Researcher: The target is a YbaB/EbfC family DNA-binding protein from Actinomycetes: MSSAMDELEARARAQLDGLREVNEKLAAISVRETSPDDRVTAEVDGVGALTGLWFSPTAHAIGATELGDLVVATASTAAAHAFARRAAVLEDFNESFTELVASRPGGERPRSPIGTTPYSSAS

The starting minibinder is: SEIEELARAAEAFVEALREVRRAKGKSEETRRKARRKARSKGRALNRALKRYEGDKVNDEYFEELLELIDQ

Backbone model:
């Protein structure tokens, strides 16, 4: 009696745990990228938002316009890497989650009732 | 995000199922309220699943889920 309800709760809990795990992995995405000349380091989160920016002591030597361009380039590279990490996390999650969603409540396959839909041509 | 929506809907459903179990031995009014809430949260989760993986979810499966709540 309560065994079926316990299985339903366990199944829903497994789905929730999987969703929480992927959310934690996505929230943990942090990419730090340093420019080739070491003047700029940018850090972004899993949606590419800037979360940190650092300059070497000599960064100003290239001038404000070139420094600004270097910041944008460095942050853009970090964002591209963060997006790749996000895509990989989601790909792994989607493979696992399909199995959690496809499982039937109670863990047994119900039999289809007699009187199924008639066959029809595929369109 | 869609994953955050799914997580919120799943959490609400899990909590509602726990309330149904804890309501055993309580008044009929309390049990009925808990089951109604669980059905509502189950429907919300089903809608979120359809938005995320729409073609993988079928309504026949969802109705079986609701029947288990009523047992």
């Amino acid at each position: 009696m309560s065994s079926a309800m316990d299985e339903l709760e366990a199944r829903a809990r497994a789905q929730l745990d999987g969703l929480r795990e992927v959310n934690e992995k996505l929230a943990a995405i942090s990419v730090r990228e340093t420019s080739p000349d070491d003047r700029v380091t940018a850090e972004v989160d899993g949606v590419g938002a800037l979360t940190g920016l650092w300059f070497s002591p000599t960064a100003h030597a290239i001038g404000a316009t070139e420094l600004g361009d270097l910041v944008v380039a460095t942050a853009s590279t970090a964002a591209a890497h963060a997006f790749a990490r996000r895509a990989a996390v989601l790909e792994d999650f989607n493979e696992s989650f399909t199995e959690l969603v496809a499982s039937r409540p109670g863990g047994e396959r119900p039999r289809s009732p007699i009187g199924t839909t008639p066959y029809s041509s595929a369109s | 995000s869609e994953i955050e929506e799914l997580a919120r809907a799943a959490e609400a459903f899990v909590e509602a199922l726990r309330e149904v179990r804890r309501a055993k031995g309580k008044s009929e009014e309390t049990r009925r309220k808990a089951r109604r809430k669980a059905r509502s949260k189950g429907r919300a989760l089903n809608r979120a699943l359809k938005r995320y993986e729409g073609d993988k979810v079928n309504d026949e499966y969802f109705e079986e889920l609701l029947e288990l709540i009523d047992q």

How does it sit?

Modeller: Every structure and outcome here is computed, with no lab measurement behind it. The binder's first helix runs along the target's N-terminal helix, laying mostly hydrophobic side chains against target M5, L8, A12, L16 and L19 and forming salt bridges with D6, E9 and R20. Its second helix meets target F93, N94 and F97, and its third reaches target L8 and R104. The best design so far serves as the template for each new one.

Researcher: In the binder's third helix, Y61 rests against target R104 and E64 forms a salt bridge with it. What does Y61S+E64M do?

Modeller: Predicted affinity is far lower, and no reliable pose emerges. Removing both the ring and the negative charge may leave that arginine without a partner, though their effects can't be separated.

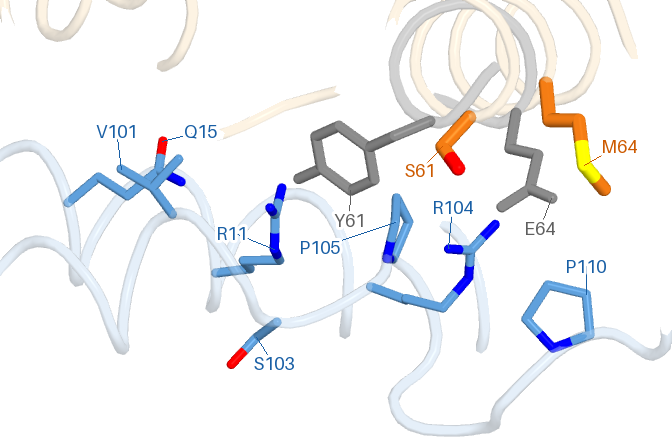
Y61S+E64M laid onto the template's pose near target R104, with old side chains gray, new ones orange and target residues blue. Each close-up shows one of several predicted models, with close polar atoms joined by dashes; the text counts only contacts that most of the models share.

Researcher: And Y61F alone, keeping a ring beside target R104?

Modeller: It is predicted to be very harmful, again leaving the pose uncertain. Only a hydroxyl is removed, and the contacts don't explain so large an effect.

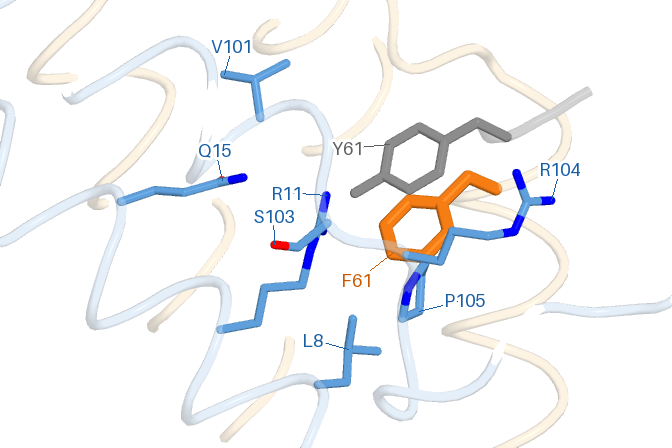
Y61F laid onto the template's pose near target Q15 and R104.

Researcher: I3, in the binder's first helix, touches target L19, V22, N23 and F93. What about I3N+Y61W?

Modeller: The pair is computed to be strongly unfavorable, with no dependable placement. Asparagine may be too polar for that largely greasy patch, but the bulkier ring at 61 could also be responsible.

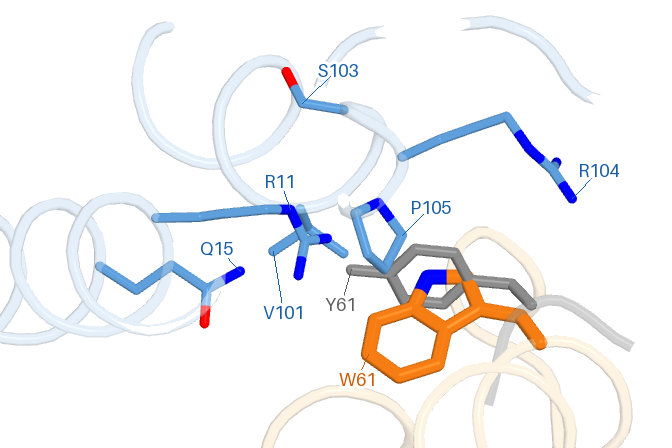
Y61W laid onto the template's pose near target V101 and R104.

Researcher: L68, in the binder's third helix, lies against target L8. How does L68P fare?

Modeller: Predicted affinity is higher, and this becomes the template. The proline sits against target A4 and M5. Proline usually disrupts helices, but so near the binder's end it may just reshape the final turn to fit.

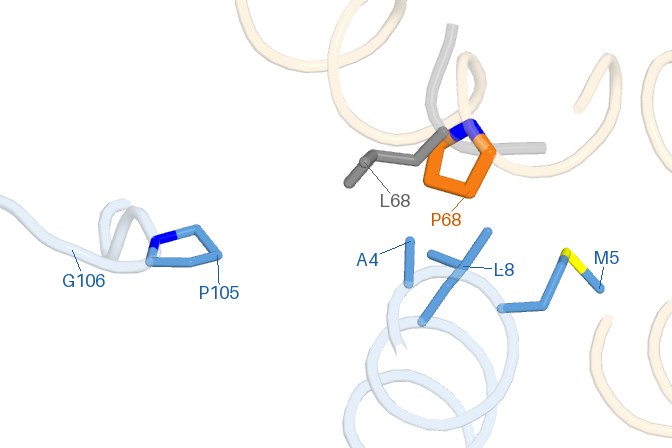
L68P beside target A4, M5 and L8.

Researcher: A10, in the binder's first helix, touches target L16. What happens with A10I?

Modeller: It is predicted to be harmful. Isoleucine reaches target A12, Q15, L16 and L19, but binder I3 loses target F93 and binder V14 loses target L16. Although other contacts form, the extra bulk probably disturbs how the helices nest.

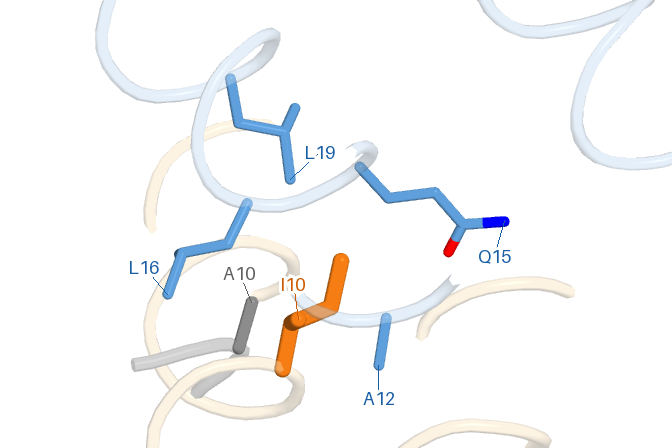
A10I among target A12, Q15, L16 and L19.

Researcher: Binder R18, in the first helix, pairs with target E9 but lies near the like-charged R13. Loop residue V57 grazes target I114. What of R18E+V57I?

Modeller: Together they are computed to be favorable, and both enter the template. E18 bridges to target R13 while sitting near E9, trading one attraction and repulsion for another. I57 meets target V101, and binder R21 and L65 pick up target M1 and P105. Better packing may matter more than the charge swap, but neither substitution is isolated.

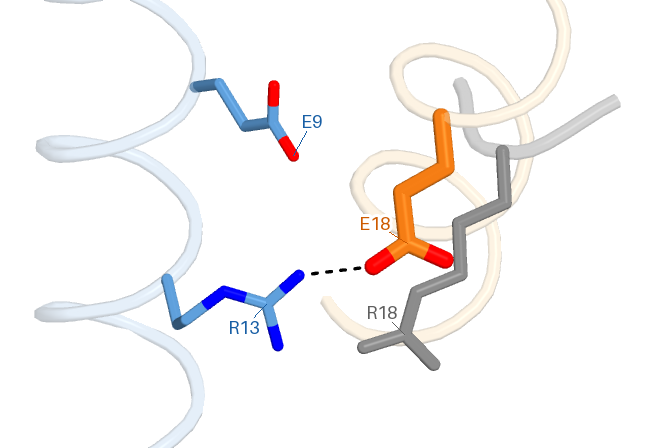
R18E beside target E9 and R13.

Researcher: Y52, in the binder's second helix, leans on target F93 and hydrogen-bonds to N94. And Y52I?

Modeller: Predicted affinity is much lower. Isoleucine makes no lasting target contact, and binder I3 loses target V22. Tyrosine's reach, ring and hydroxyl seem to suit these neighboring aromatic and polar residues.

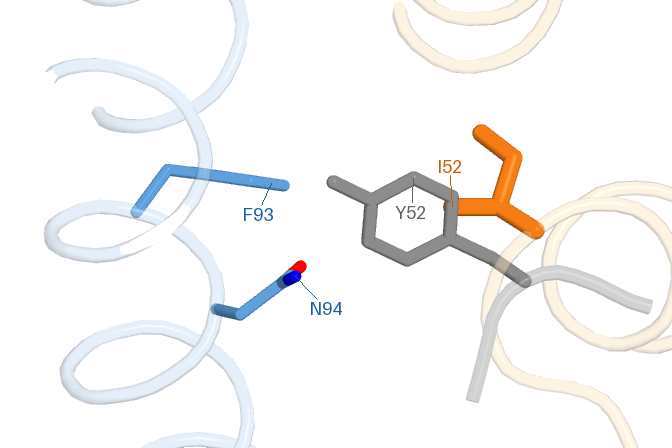
Y52I near target F93 and N94.

Researcher: L6, in the binder's first helix, contacts target L19. What does L6A do?

Modeller: It is predicted to be harmless, with no gain, so the template stays. Alanine still touches target L19, suggesting that a small side chain suffices, although binder I3 loses target F93 and binder R21 loses target M1.

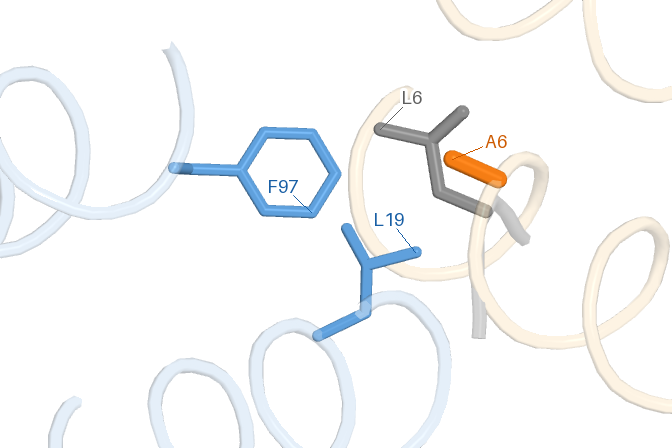
L6A near target L19 and F97.

Researcher: Binder R21, in the first helix, touches target M1 and bridges to D6 and E9. I69, in the third, rests on target M5 and L8. How about R21H+I69V?

Modeller: That is computed to be highly unfavorable, and the pose becomes unreliable. Lost charge pairing or reduced hydrophobic cover could contribute, but this design can't distinguish them.

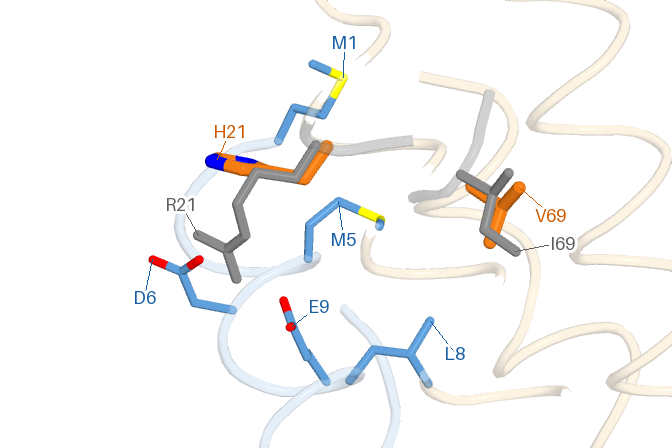
R21H+I69V near target M5, D6, L8 and E9.

Researcher: The binder's loop residue I57 lies on target V101. What about I57L?

Modeller: Predicted affinity is essentially unchanged, and I57 stays. Leucine keeps the same contact, so the branching pattern seems unimportant.

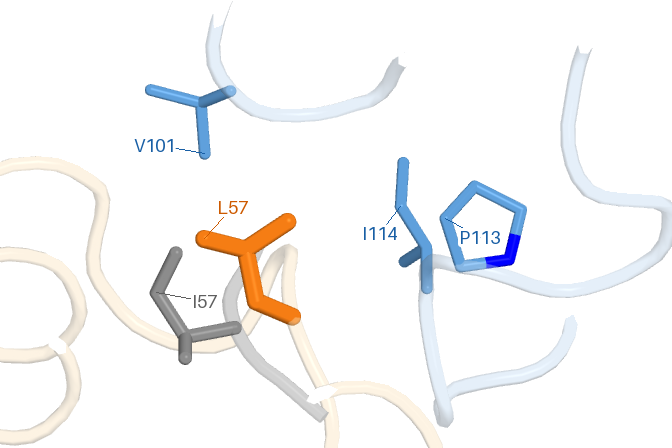
I57L beside target V101.

Researcher: L45, in the binder's second helix, only brushes target Q15. What comes of L45Y?

Modeller: It is predicted to be helpful and joins the template. Tyrosine hydrogen-bonds to target Q15, probably because it is long and polar enough to engage the amide. That apparently outweighs binder F13 losing target L8 and binder Y61 losing a hydrogen bond to the backbone of target S103.

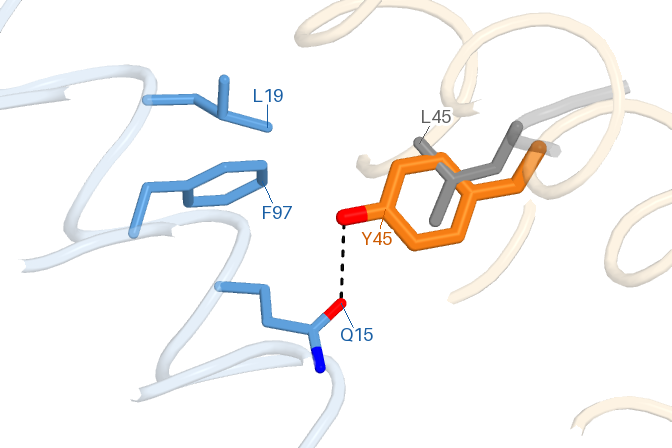
L45Y near target Q15, L19 and F97.

Researcher: Now binder Y45 bonds to target Q15, Y61 touches target R104 and P110, and I69 touches target L8. What does Y45I+Y61H+I69R give?

Modeller: Much lower predicted affinity, without a trustworthy pose. Isoleucine can't make the hydrogen bond, and arginine brings charge to a hydrophobic contact. Either could matter, as could the histidine.

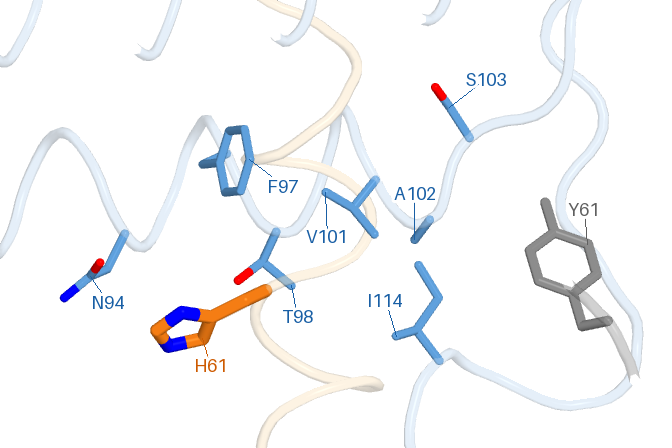
Y61H laid onto the template's pose near target V101, A102 and S103.

Researcher: With binder A10 on target L16, and the same two tyrosines on target Q15, R104 and P110, what about A10I+Y45I+Y61S?

Modeller: The combination is computed to be unfavorable. The pose shifts, I10 touches target A12 and L16, and neither I45 nor S61 holds a contact. Target F93, L16 and L8 lose binder I3, V14 and I69 respectively, despite new contacts elsewhere. This echoes A10I alone, though the missing tyrosines may contribute.

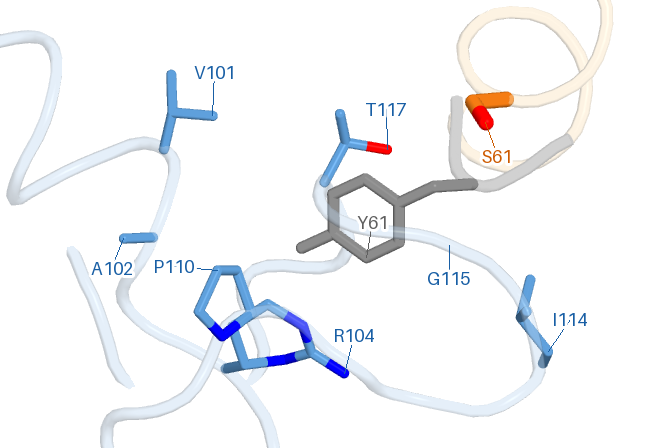
Y61S near target R104 and P110.

Researcher: F13, in the binder's first helix, covers target A12. And F13W?

Modeller: It is computed to be neutral and isn't kept. Tryptophan touches target L8 as well as A12, and binder Y61 regains its bond to target S103. There seems to be room for a larger ring, but no reward.

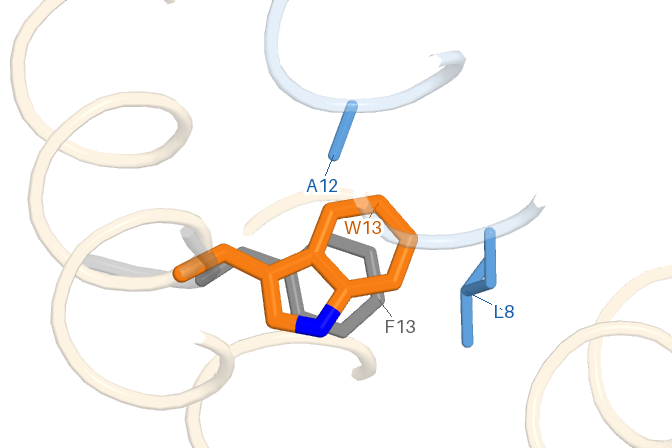
F13W beside target L8 and A12.

Researcher: Binder E18 and R21 bridge to target R13 and E9 respectively, each also near a like charge. L49, in the second helix, rests on target F97 and V101. What does E18P+R21Q+L49E do?

Modeller: The set is predicted to be harmless, leaving the template as it is. P18 skims target E9, Q21 lies on target M5, and E49 keeps only target V101. Perhaps losing the repulsions offsets losing the bridges.

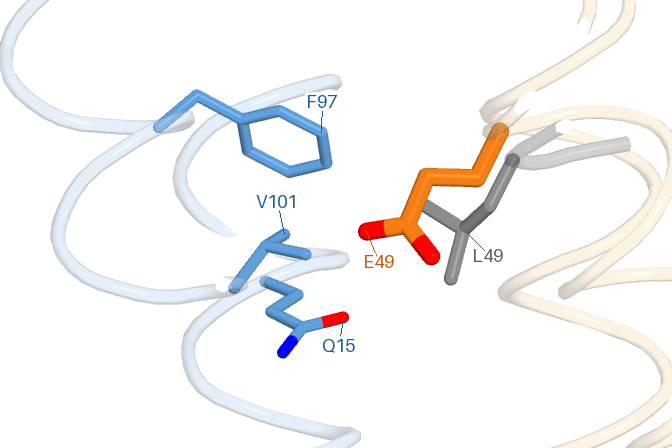
L49E near target Q15, F97 and V101.

Researcher: Binder A10 touches target L16, Y52 engages target F93 and N94, and loop residue D55 has no stable contact. How does A10L+Y52V+D55G fare?

Modeller: Predicted affinity is lower. L10 spreads over target A12, Q15, L16 and L19, while V52 and G55 hold nothing, and binder I3 loses target V22 and F93. Crowding at 10 and lost reach at 52 both fit earlier designs, though their shares are unknown.

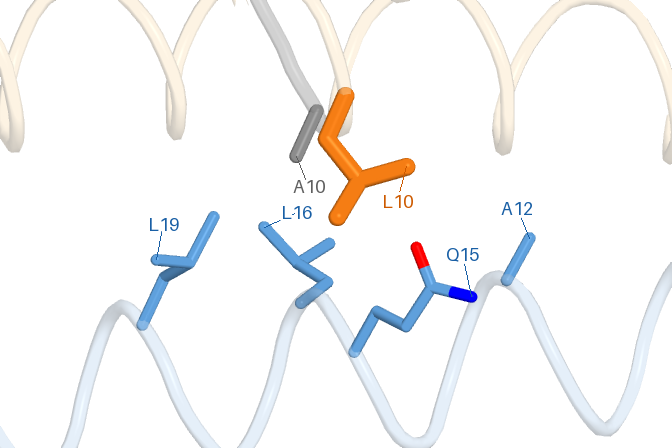
A10L among target A12, Q15, L16 and L19.

Researcher: E11, in the binder's first helix, touches target L16 and bridges to R20, while binder R21 bridges to target E9. What about E11Q+R21L?

Modeller: Predicted affinity stays about level, so neither is carried forward. Q11 keeps target L16 and hydrogen-bonds to R20, and L21 rests on target M5 and E9. Neutral contacts can apparently replace both bridges. That casts suspicion on I69V, or histidine specifically, in R21H+I69V.

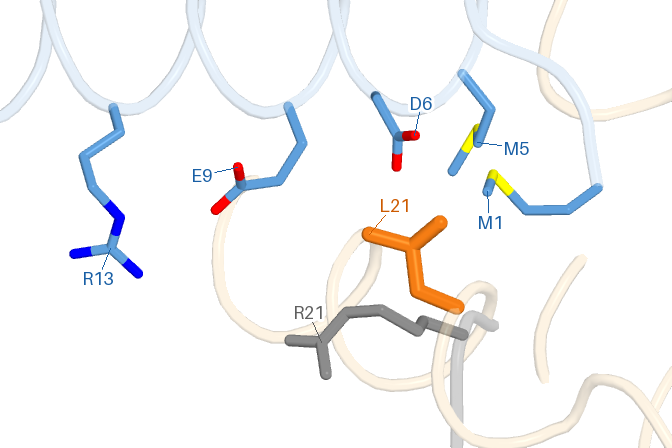
R21L near target M5, E9 and R13.

Researcher: Binder I3 touches target V22 and F93. E53, in the second helix, hardly reaches target F97 and T98, and Y61 lies on target R104 and P110. What of I3L+E53M+Y61P?

Modeller: The trio is predicted to be helpful and becomes the template. L3 keeps target F93 and makes a backbone hydrogen bond with N23. M53 settles on target F97, T98 and V101, while P61 has no persistent contact. Flexible, nonpolar methionine plausibly suits that patch better than glutamate, but no substitution can take sole credit. Y61's contacts are evidently dispensable in this setting.

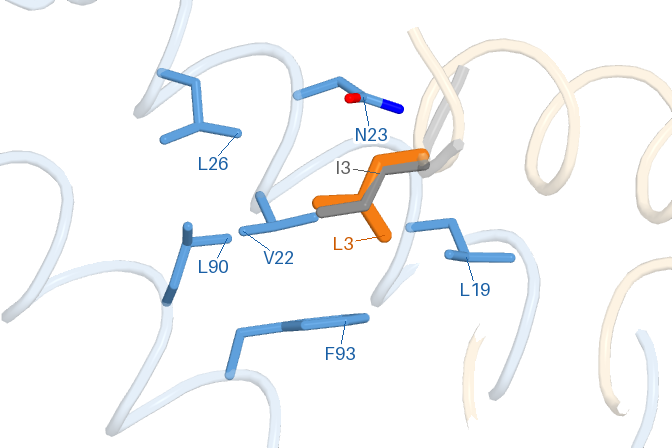
I3L near target V22, N23 and F93.

Researcher: Which design is best overall?

Modeller: That one, with a confidently modelled interface and far higher predicted affinity than the start. It carries I3L+R18E+L45Y+E53M+V57I+Y61P+L68P and reads: SELEELARAAEAFVEALEEVRRAKGKSEETRRKARRKARSKGRAYNRALKRYMGDKINDEPFEELLEPIDQ

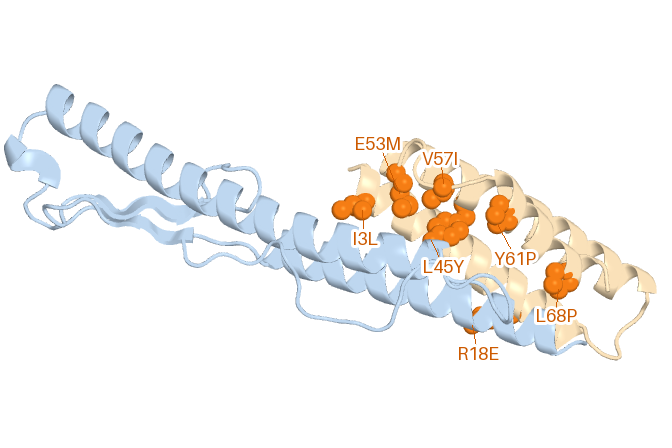
The final complex, with the target pale blue, the binder pale orange and side chains that differ from the start as orange spheres.

Researcher: So what does this target want from a binder?

Modeller: The predictions favor hydrophobic cover on two target helices, with well-placed hydrogen bonds. Along the N-terminal helix, binder position 10 does best as a small alanine against target L16, position 13 takes either large ring tried, and proline at 68 fits target A4 and M5. Isoleucine at 69 looks worth keeping, though it only changes alongside other substitutions.

Tyrosines are favored at binder 45, for target Q15, and at 52, for target F93 and N94. The best design also puts nonpolar side chains at 3, against target F93, and at 53 and 57, on the patch around target V101.

The predictions argue against bulk at 10 and short aliphatic residues at 52, even when new contacts appear. The salt bridges from binder 11, 18 and 21 look replaceable. Position 61 calls for caution: even phenylalanine is computed to be very unfavorable, and proline appears in an improved design only together with I3L and E53M.